Scientist: The target is a DUF1330 domain-containing protein from Betaproteobacteria: MSAYLVALITVTNQEKFLEYATLSAATAERYGAKFVIRGRDIEVVEGEMPHSRVVILEFKDKNMAKVFFDSPEYAQAKEVRREACDFHAFIVEGVETVRFS

The starting design is a 70-residue minibinder: SEDEREKRELDYIFSVLLAELEDAYEDGISKSTLHSFVKKIIKFLSKKYSNPELVEEFYERLEEAIEKLR

Folding the sequences together gives this model.
Amino acid sequence: MSAYLVALITVTNQEKFLEYATLSAATAERYGAKFVIRGRDIEVVEGEMPHSRVVILEFKDKNMAKVFFDSPEYAQAKEVRREACDFHAFIVEGVETVRFS
Amino acid sequence: SEDEREKRELDYIFSVLLAELEDAYEDGISKSTLHSFVKKIIKFLSKKYSNPELVEEFYERLEEAIEKLR
């Protein structure tokens, strides 16, 4: 069952965010993550969405998403991230897209 | 091999950074400033990746991409 790491981001330092993006992308590749959404063009249709970016990474399962987030390589990216953006994230499991009865 | 792994990682980083550079440009960051940011990133990547030809190719691709921004 595919799993998704969803991040809600507000960039506060553009240079540091590019550094973070470099480190996090390298780590994402190593852990088999796929960007399924990397977007700033958010259209709010109801309620409030106080963040300017949504990133969704797809992993083969929830365990791999946790391994990625807790990895030593991502820990290096987290240090740069502190100066780069406001960051909120969670992991959710997907659903089967083919079967329902 | 190590070269194949480094190439895969750099290609992945390139696609992410290209999108981020485009976003920064849309937000008003000049091409000159983007080139400065890329130079710092390349210094870091040169320490992390062992094949200098792969890192130089990556650098050239980013520099060309910045110049094509509209």

Where do they meet?

Colleague: Two binder helices lie against a helical stretch of the target, from Gln14 to Arg30. The target also contributes Phe35, Arg38 and Arg53 from strands, and Arg40 from a loop. All structures and outcomes here are computed, not measured, and may be mistaken.

Scientist: The first trial is Ile41→Lys, in the binder's second helix. What happens?

Colleague: It is predicted to be severely damaging. Ile41 rests against the target's Leu18 and Thr22, and with lysine no reliable bound arrangement emerges. Burying a charge in that largely nonpolar spot is probably costly. The starting design remains the running best.

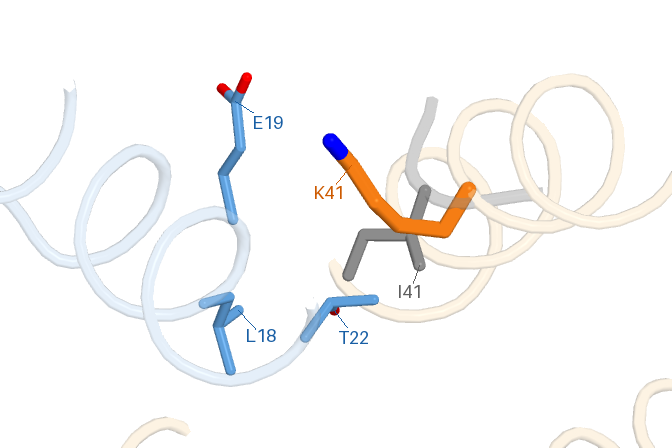
Ile41→Lys near target Leu18, Glu19 and Thr22, with the old side chain gray, the new one orange and target residues blue. Dashes in these pictures mark polar contacts in a single prediction; the discussion ignores those that don't recur across predictions.

Scientist: What about Arg8→Ala with Glu9→Leu, in the first helix?

Colleague: The modelled interaction gets weaker, so both are dropped. Arg8 loses its salt bridge to target Glu29. Leu9 still touches Glu29 but cannot pair with target Arg30 as glutamate does. Losing those charge pairs may explain the result, though the replacements aren't separated.

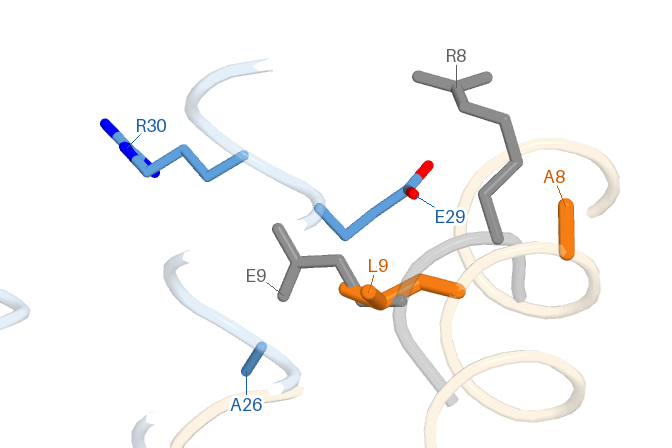
Glu9→Leu and Arg8→Ala near target Ala26, Glu29 and Arg30.

Scientist: And Arg8→Lys alone?

Colleague: That is predicted to be tolerated. Lysine keeps the salt bridge to target Glu29 and lies against it, so either positive side chain seems to serve. With no clear gain, Arg8 stays.

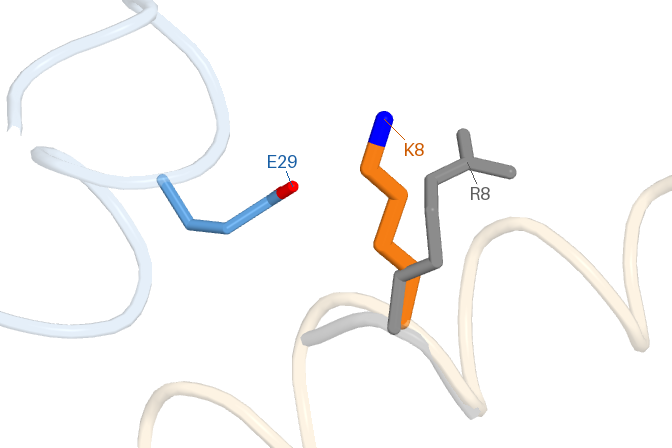
Arg8→Lys beside target Glu29.

Scientist: How do Glu20→Phe and Asp27→Ser fare?

Colleague: The pair is predicted to be damaging and isn't kept. Phe20 meets the target's Phe17, Ala21 and Arg53, but gives up glutamate's salt bridges to Arg38 and Arg53. Ser27 touches target Gln14 instead of pairing with Arg40. The new packing apparently cannot make up for removing two acids from an arginine-rich patch.

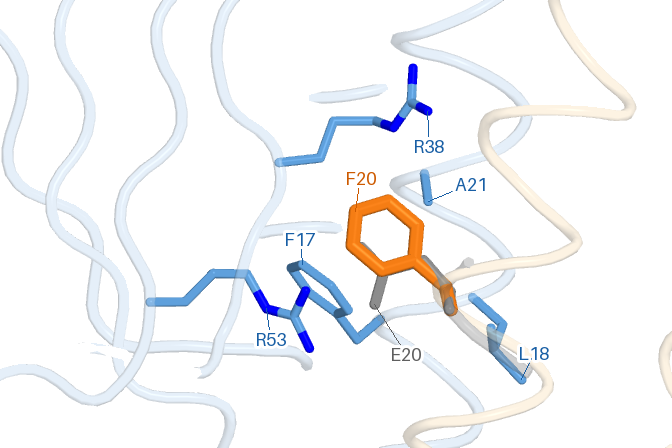
Glu20→Phe among target Phe17, Leu18, Ala21, Arg38 and Arg53.

Scientist: Next is Ala24→Leu with Phe37→Tyr, one in each helix.

Colleague: The modelled interaction gets stronger, and this becomes the running best. Alanine touches only target Gln14, while leucine also reaches Leu18. Tyr37 keeps the ring's contacts with target Glu15 and Leu18 but loses Gln14, and binder Asp23 loses its salt bridge to target Arg53. Better coverage of Leu18 may help, but either replacement could be responsible.

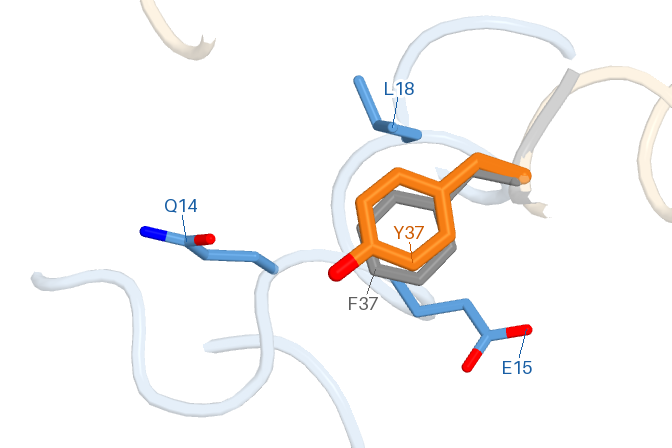
Phe37→Tyr beside target Gln14, Glu15 and Leu18.

Scientist: From there, what do Leu24→Tyr and Lys40→Tyr do?

Colleague: They make the modelled interaction weaker and are set aside. Tyr24 keeps leucine's contacts and adds a hydrogen bond to the backbone of target Gln14. Tyr40 trades lysine's salt bridge with target Glu15 for a hydrogen bond to Glu19. The lost charge pair may outweigh those additions, though the contacts don't settle it.

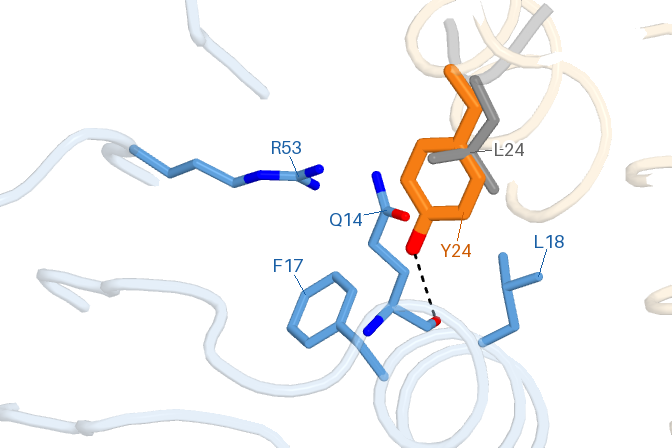
Leu24→Tyr near target Gln14, Phe17, Leu18 and Arg53.

Scientist: What about Glu20→Gln by itself?

Colleague: It is predicted to be damaging, so Glu20 stays. Glutamine still touches target Leu18, but a hydrogen bond to Arg53 replaces the salt bridges to Arg38 and Arg53. Since the two side chains are nearly the same shape, this points to the negative charge as what matters.

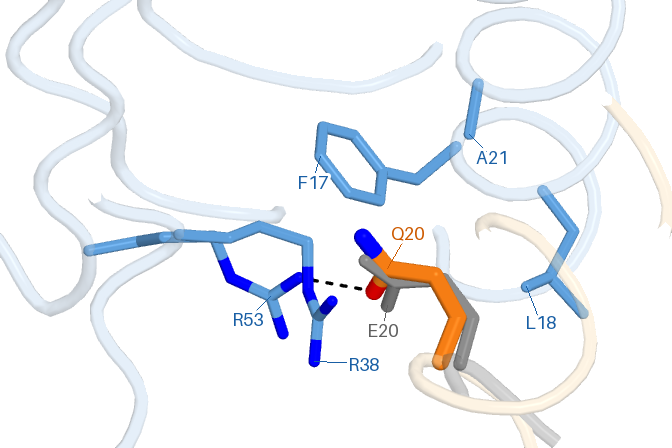
Glu20→Gln among target Phe17, Leu18, Ala21, Arg38 and Arg53.

Scientist: And Ile13→Trp with Phe44→His?

Colleague: The modelled interaction gets much weaker, and neither is kept. Ile13 sits against target Thr22 and Ala26, while Phe44 has no consistent contact in the running best. The variant finds no dependable placement. Tryptophan may be too bulky so close to the target helix, though histidine could contribute.

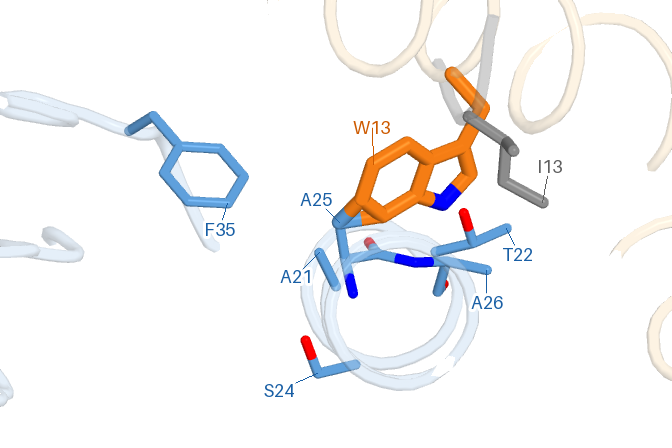
Ile13→Trp near target Ala21, Thr22, Ala25, Ala26 and Phe35.

Scientist: Suppose Glu20→Ala comes with Asp27→Glu?

Colleague: That combination is predicted to be damaging and is discarded. Ala20 loses both salt bridges and only grazes target Leu18. Glu27 keeps its charge but merely brushes target Arg40 and Arg53, losing aspartate's bridge to Arg40. Binder Asp23 switches from target Arg38 to Arg53. The arginines again seem short of well-placed partners.

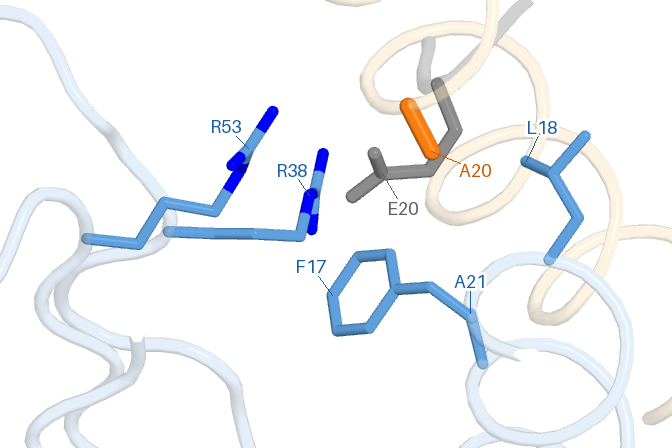
Glu20→Ala among target Phe17, Leu18, Ala21, Arg38 and Arg53.

Scientist: What about Ile41→Leu and Lys48→Ile, both in the second helix?

Colleague: Together they are predicted to be advantageous, giving a new running best. Position 41 shifts from target Leu18 to Glu19 and Thr22. Ile48 stays against target Leu23 but loses lysine's hydrogen bond to Gln76. Elsewhere, binder Tyr37 regains target Gln14, while binder Leu17 and Leu24 leave Leu18. Nonpolar side chains plausibly suit this face, but neither replacement can take sole credit.

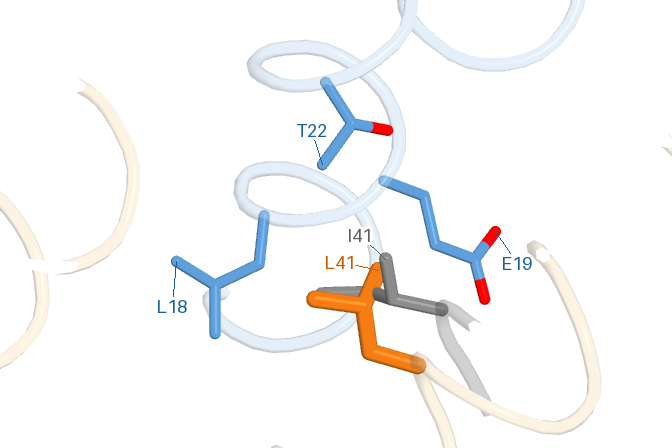
Ile41→Leu near target Leu18, Glu19 and Thr22.

Scientist: How does that design take Glu20→Asp with Phe44→Gln?

Colleague: The pair is predicted to be tolerated. Glu20 here pairs with target Arg53, and aspartate pairs with both Arg38 and Arg53, consistent with charge mattering more than length. Gln44 gives up the ring's packing against target Leu23 and Val80 but hydrogen-bonds to Glu19. The effects may offset each other, and the running best stands.

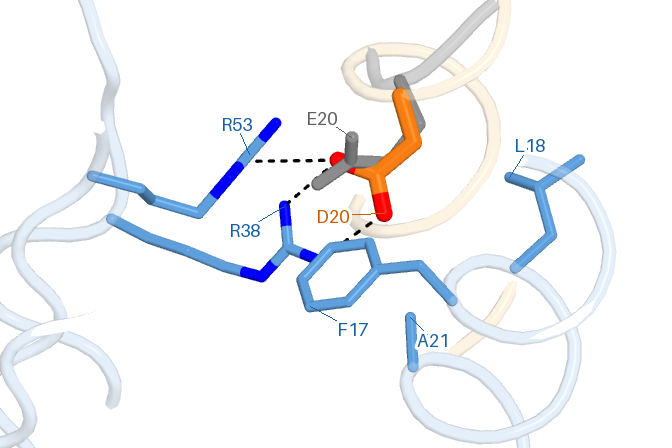
Glu20→Asp among target Phe17, Leu18, Ala21, Arg38 and Arg53.

Scientist: And Tyr12→Glu with Phe44→Trp?

Colleague: The modelled interaction gets weaker, so neither is carried forward. Glu12 keeps tyrosine's contacts with target Ala25, Glu29 and Phe35, but brings a negative charge close to Glu29. Trp44 keeps target Leu23 and gains Thr22, losing Glu19 and Val80. Repulsion is a plausible cause, although the larger ring may share the blame.

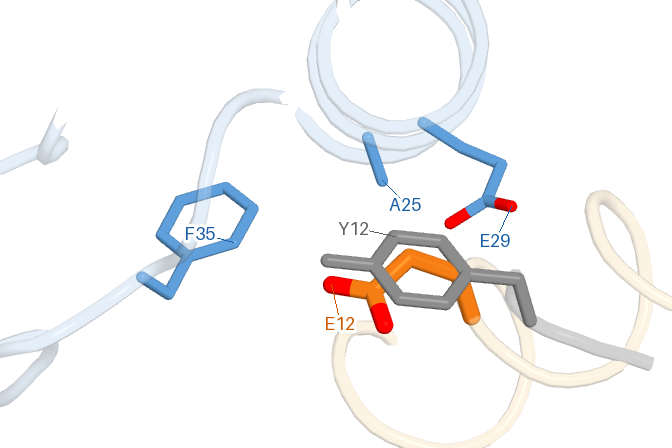
Tyr12→Glu beside target Ala25, Glu29 and Phe35.

Scientist: What comes of Ile13→Tyr with Leu24→Pro?

Colleague: They are predicted to be highly damaging, and both are rejected. Ile13 touches target Thr22 and Ala26, and Leu24 touches Gln14, but the variant has no trustworthy bound structure. A ring at 13 may crowd the target, while proline lacks the backbone hydrogen-bond donor a helix relies on. Either could suffice.

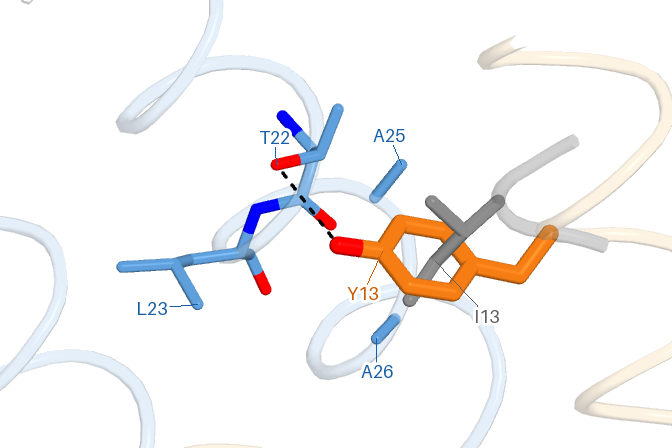
Ile13→Tyr near target Thr22, Leu23, Ala25 and Ala26.

Scientist: Now take Tyr12→Ala with Ile13→Val.

Colleague: The modelled interaction gets stronger, and both enter the running best. Ala12 touches only target Glu29, giving up Ala25 and Phe35. Val13 keeps target Thr22 and Ala26 and adds Ala25. Binder Arg8 loses its salt bridge to Glu29, and Glu9 its packing against target Arg30. Smaller side chains may let the helices settle together, though the contacts alone don't explain the gain.

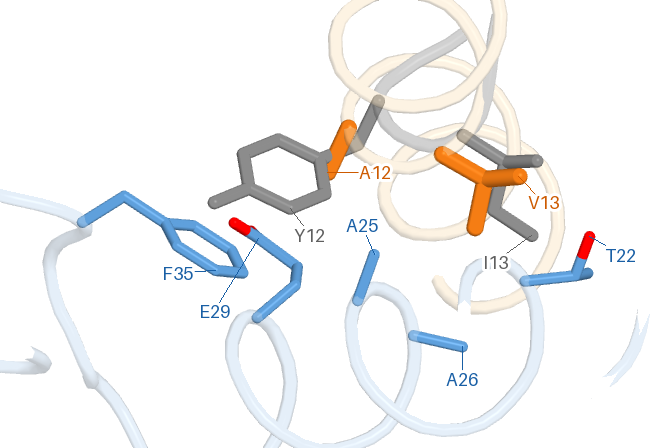
Ile13→Val and Tyr12→Ala near target Thr22, Ala25, Ala26, Glu29 and Phe35.

Scientist: What about Val13→Gln with Val16→Trp?

Colleague: These are predicted to be damaging, so both valines stay. Gln13 loses target Ala25. Trp16 keeps Ala25 and Phe35 and adds target Phe17, Ala21 and Arg38. However, binder Asp23 loses its backbone hydrogen bond to target Arg40, and binder Leu45 leaves Thr22. The extra bulk may shift the binder, or polar glutamine may suit its nonpolar surroundings poorly.

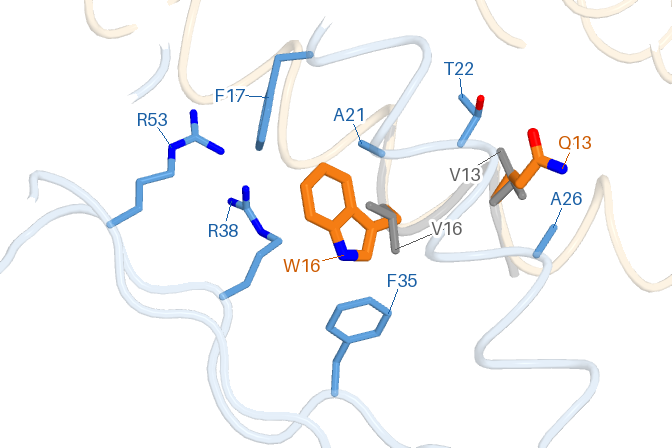
Val16→Trp and Val13→Gln near target Phe17, Ala21, Thr22, Ala26, Phe35 and Arg38.

Scientist: And Leu21→Phe, in the first helix?

Colleague: This replacement is predicted to be advantageous and joins the running best. Leu21 makes no lasting target contact in the preceding design, whereas phenylalanine reaches target Leu18. Binder Leu41 also regains Leu18, and Tyr37 regains target Gln14. The ring probably fills a gap and completes a hydrophobic cluster around Leu18.

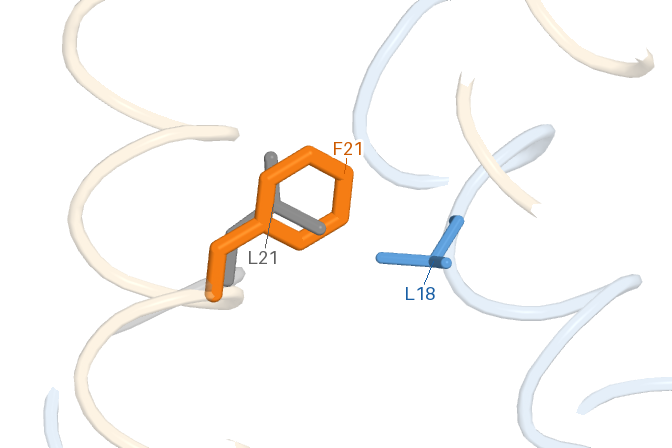
Leu21→Phe beside target Leu18.

Scientist: What do Ser15→Thr and Ser36→Tyr do?

Colleague: They leave the modelled interaction essentially unchanged and aren't kept. Neither residue at binder position 15 holds a target contact. Unlike serine, Tyr36 hydrogen-bonds to target Glu15, but binder Lys40 stops packing against it. One contact may simply substitute for another.

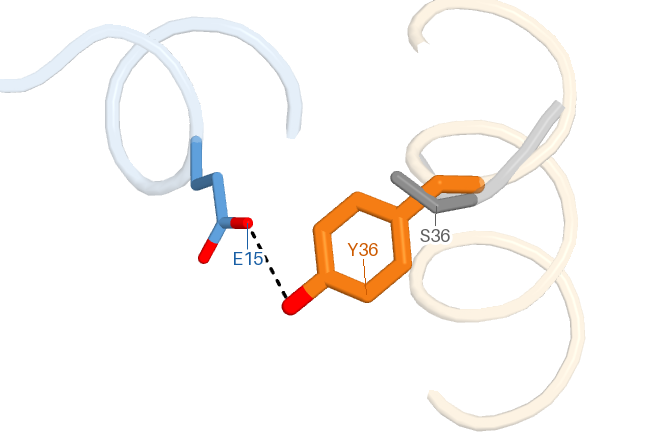
Ser36→Tyr beside target Glu15.

Scientist: And Glu2→Arg, near the binder's N-terminus?

Colleague: It is predicted to be tolerated. Neither side chain engages the target consistently, which probably explains why reversing the charge matters so little. Glu2 stays.

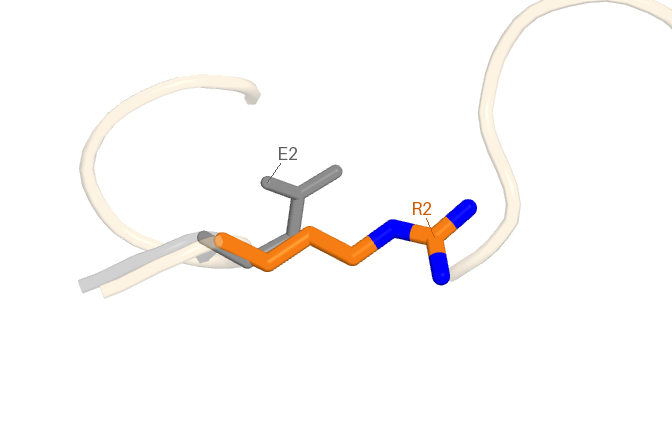
Glu2→Arg, with no target residue close enough to be drawn.

Scientist: Which design is best overall?

Colleague: The one carrying Tyr12→Ala, Ile13→Val, Leu21→Phe, Ala24→Leu, Phe37→Tyr, Ile41→Leu and Lys48→Ile. Its modelled interaction is much stronger than the starting design's, and the interface is predicted with confidence.

Its sequence is: SEDEREKRELDAVFSVLLAEFEDLYEDGISKSTLHSYVKKLIKFLSKIYSNPELVEEFYERLEEAIEKLR

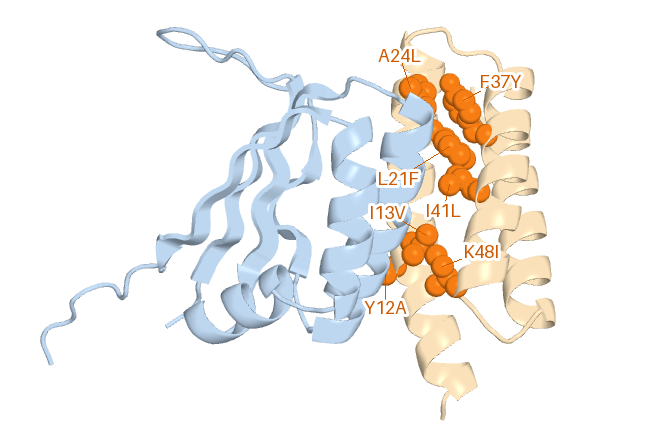
The final complex, with the target pale blue, the binder pale orange and side chains that differ from the start as orange spheres.

Scientist: So what does this target want from a binder?

Colleague: The predictions favor nonpolar packing along the target helix, flanked by matched charges. Binder Phe21, Tyr37 and Leu41 surround target Leu18, with Leu24 against Gln14. Binder Phe44, Leu45 and Ile48 cover target Thr22 and Leu23. Compact residues are favored at binder positions 12, 13 and 16, facing the region of target Ala25, Ala26, Glu29 and Phe35, though that evidence comes from paired replacements.

For charge, they favor an acid at binder position 20 for target Arg53 and Arg38, and keeping Asp23 and Asp27 by target Arg40. Binder Glu9 pairs with target Arg30, and Lys40 with Glu15. The predictions argue against lysine at 41 and a neutral residue at 20 and, less directly, against large rings at 13 or 16, an acid at 12 and proline within the first helix.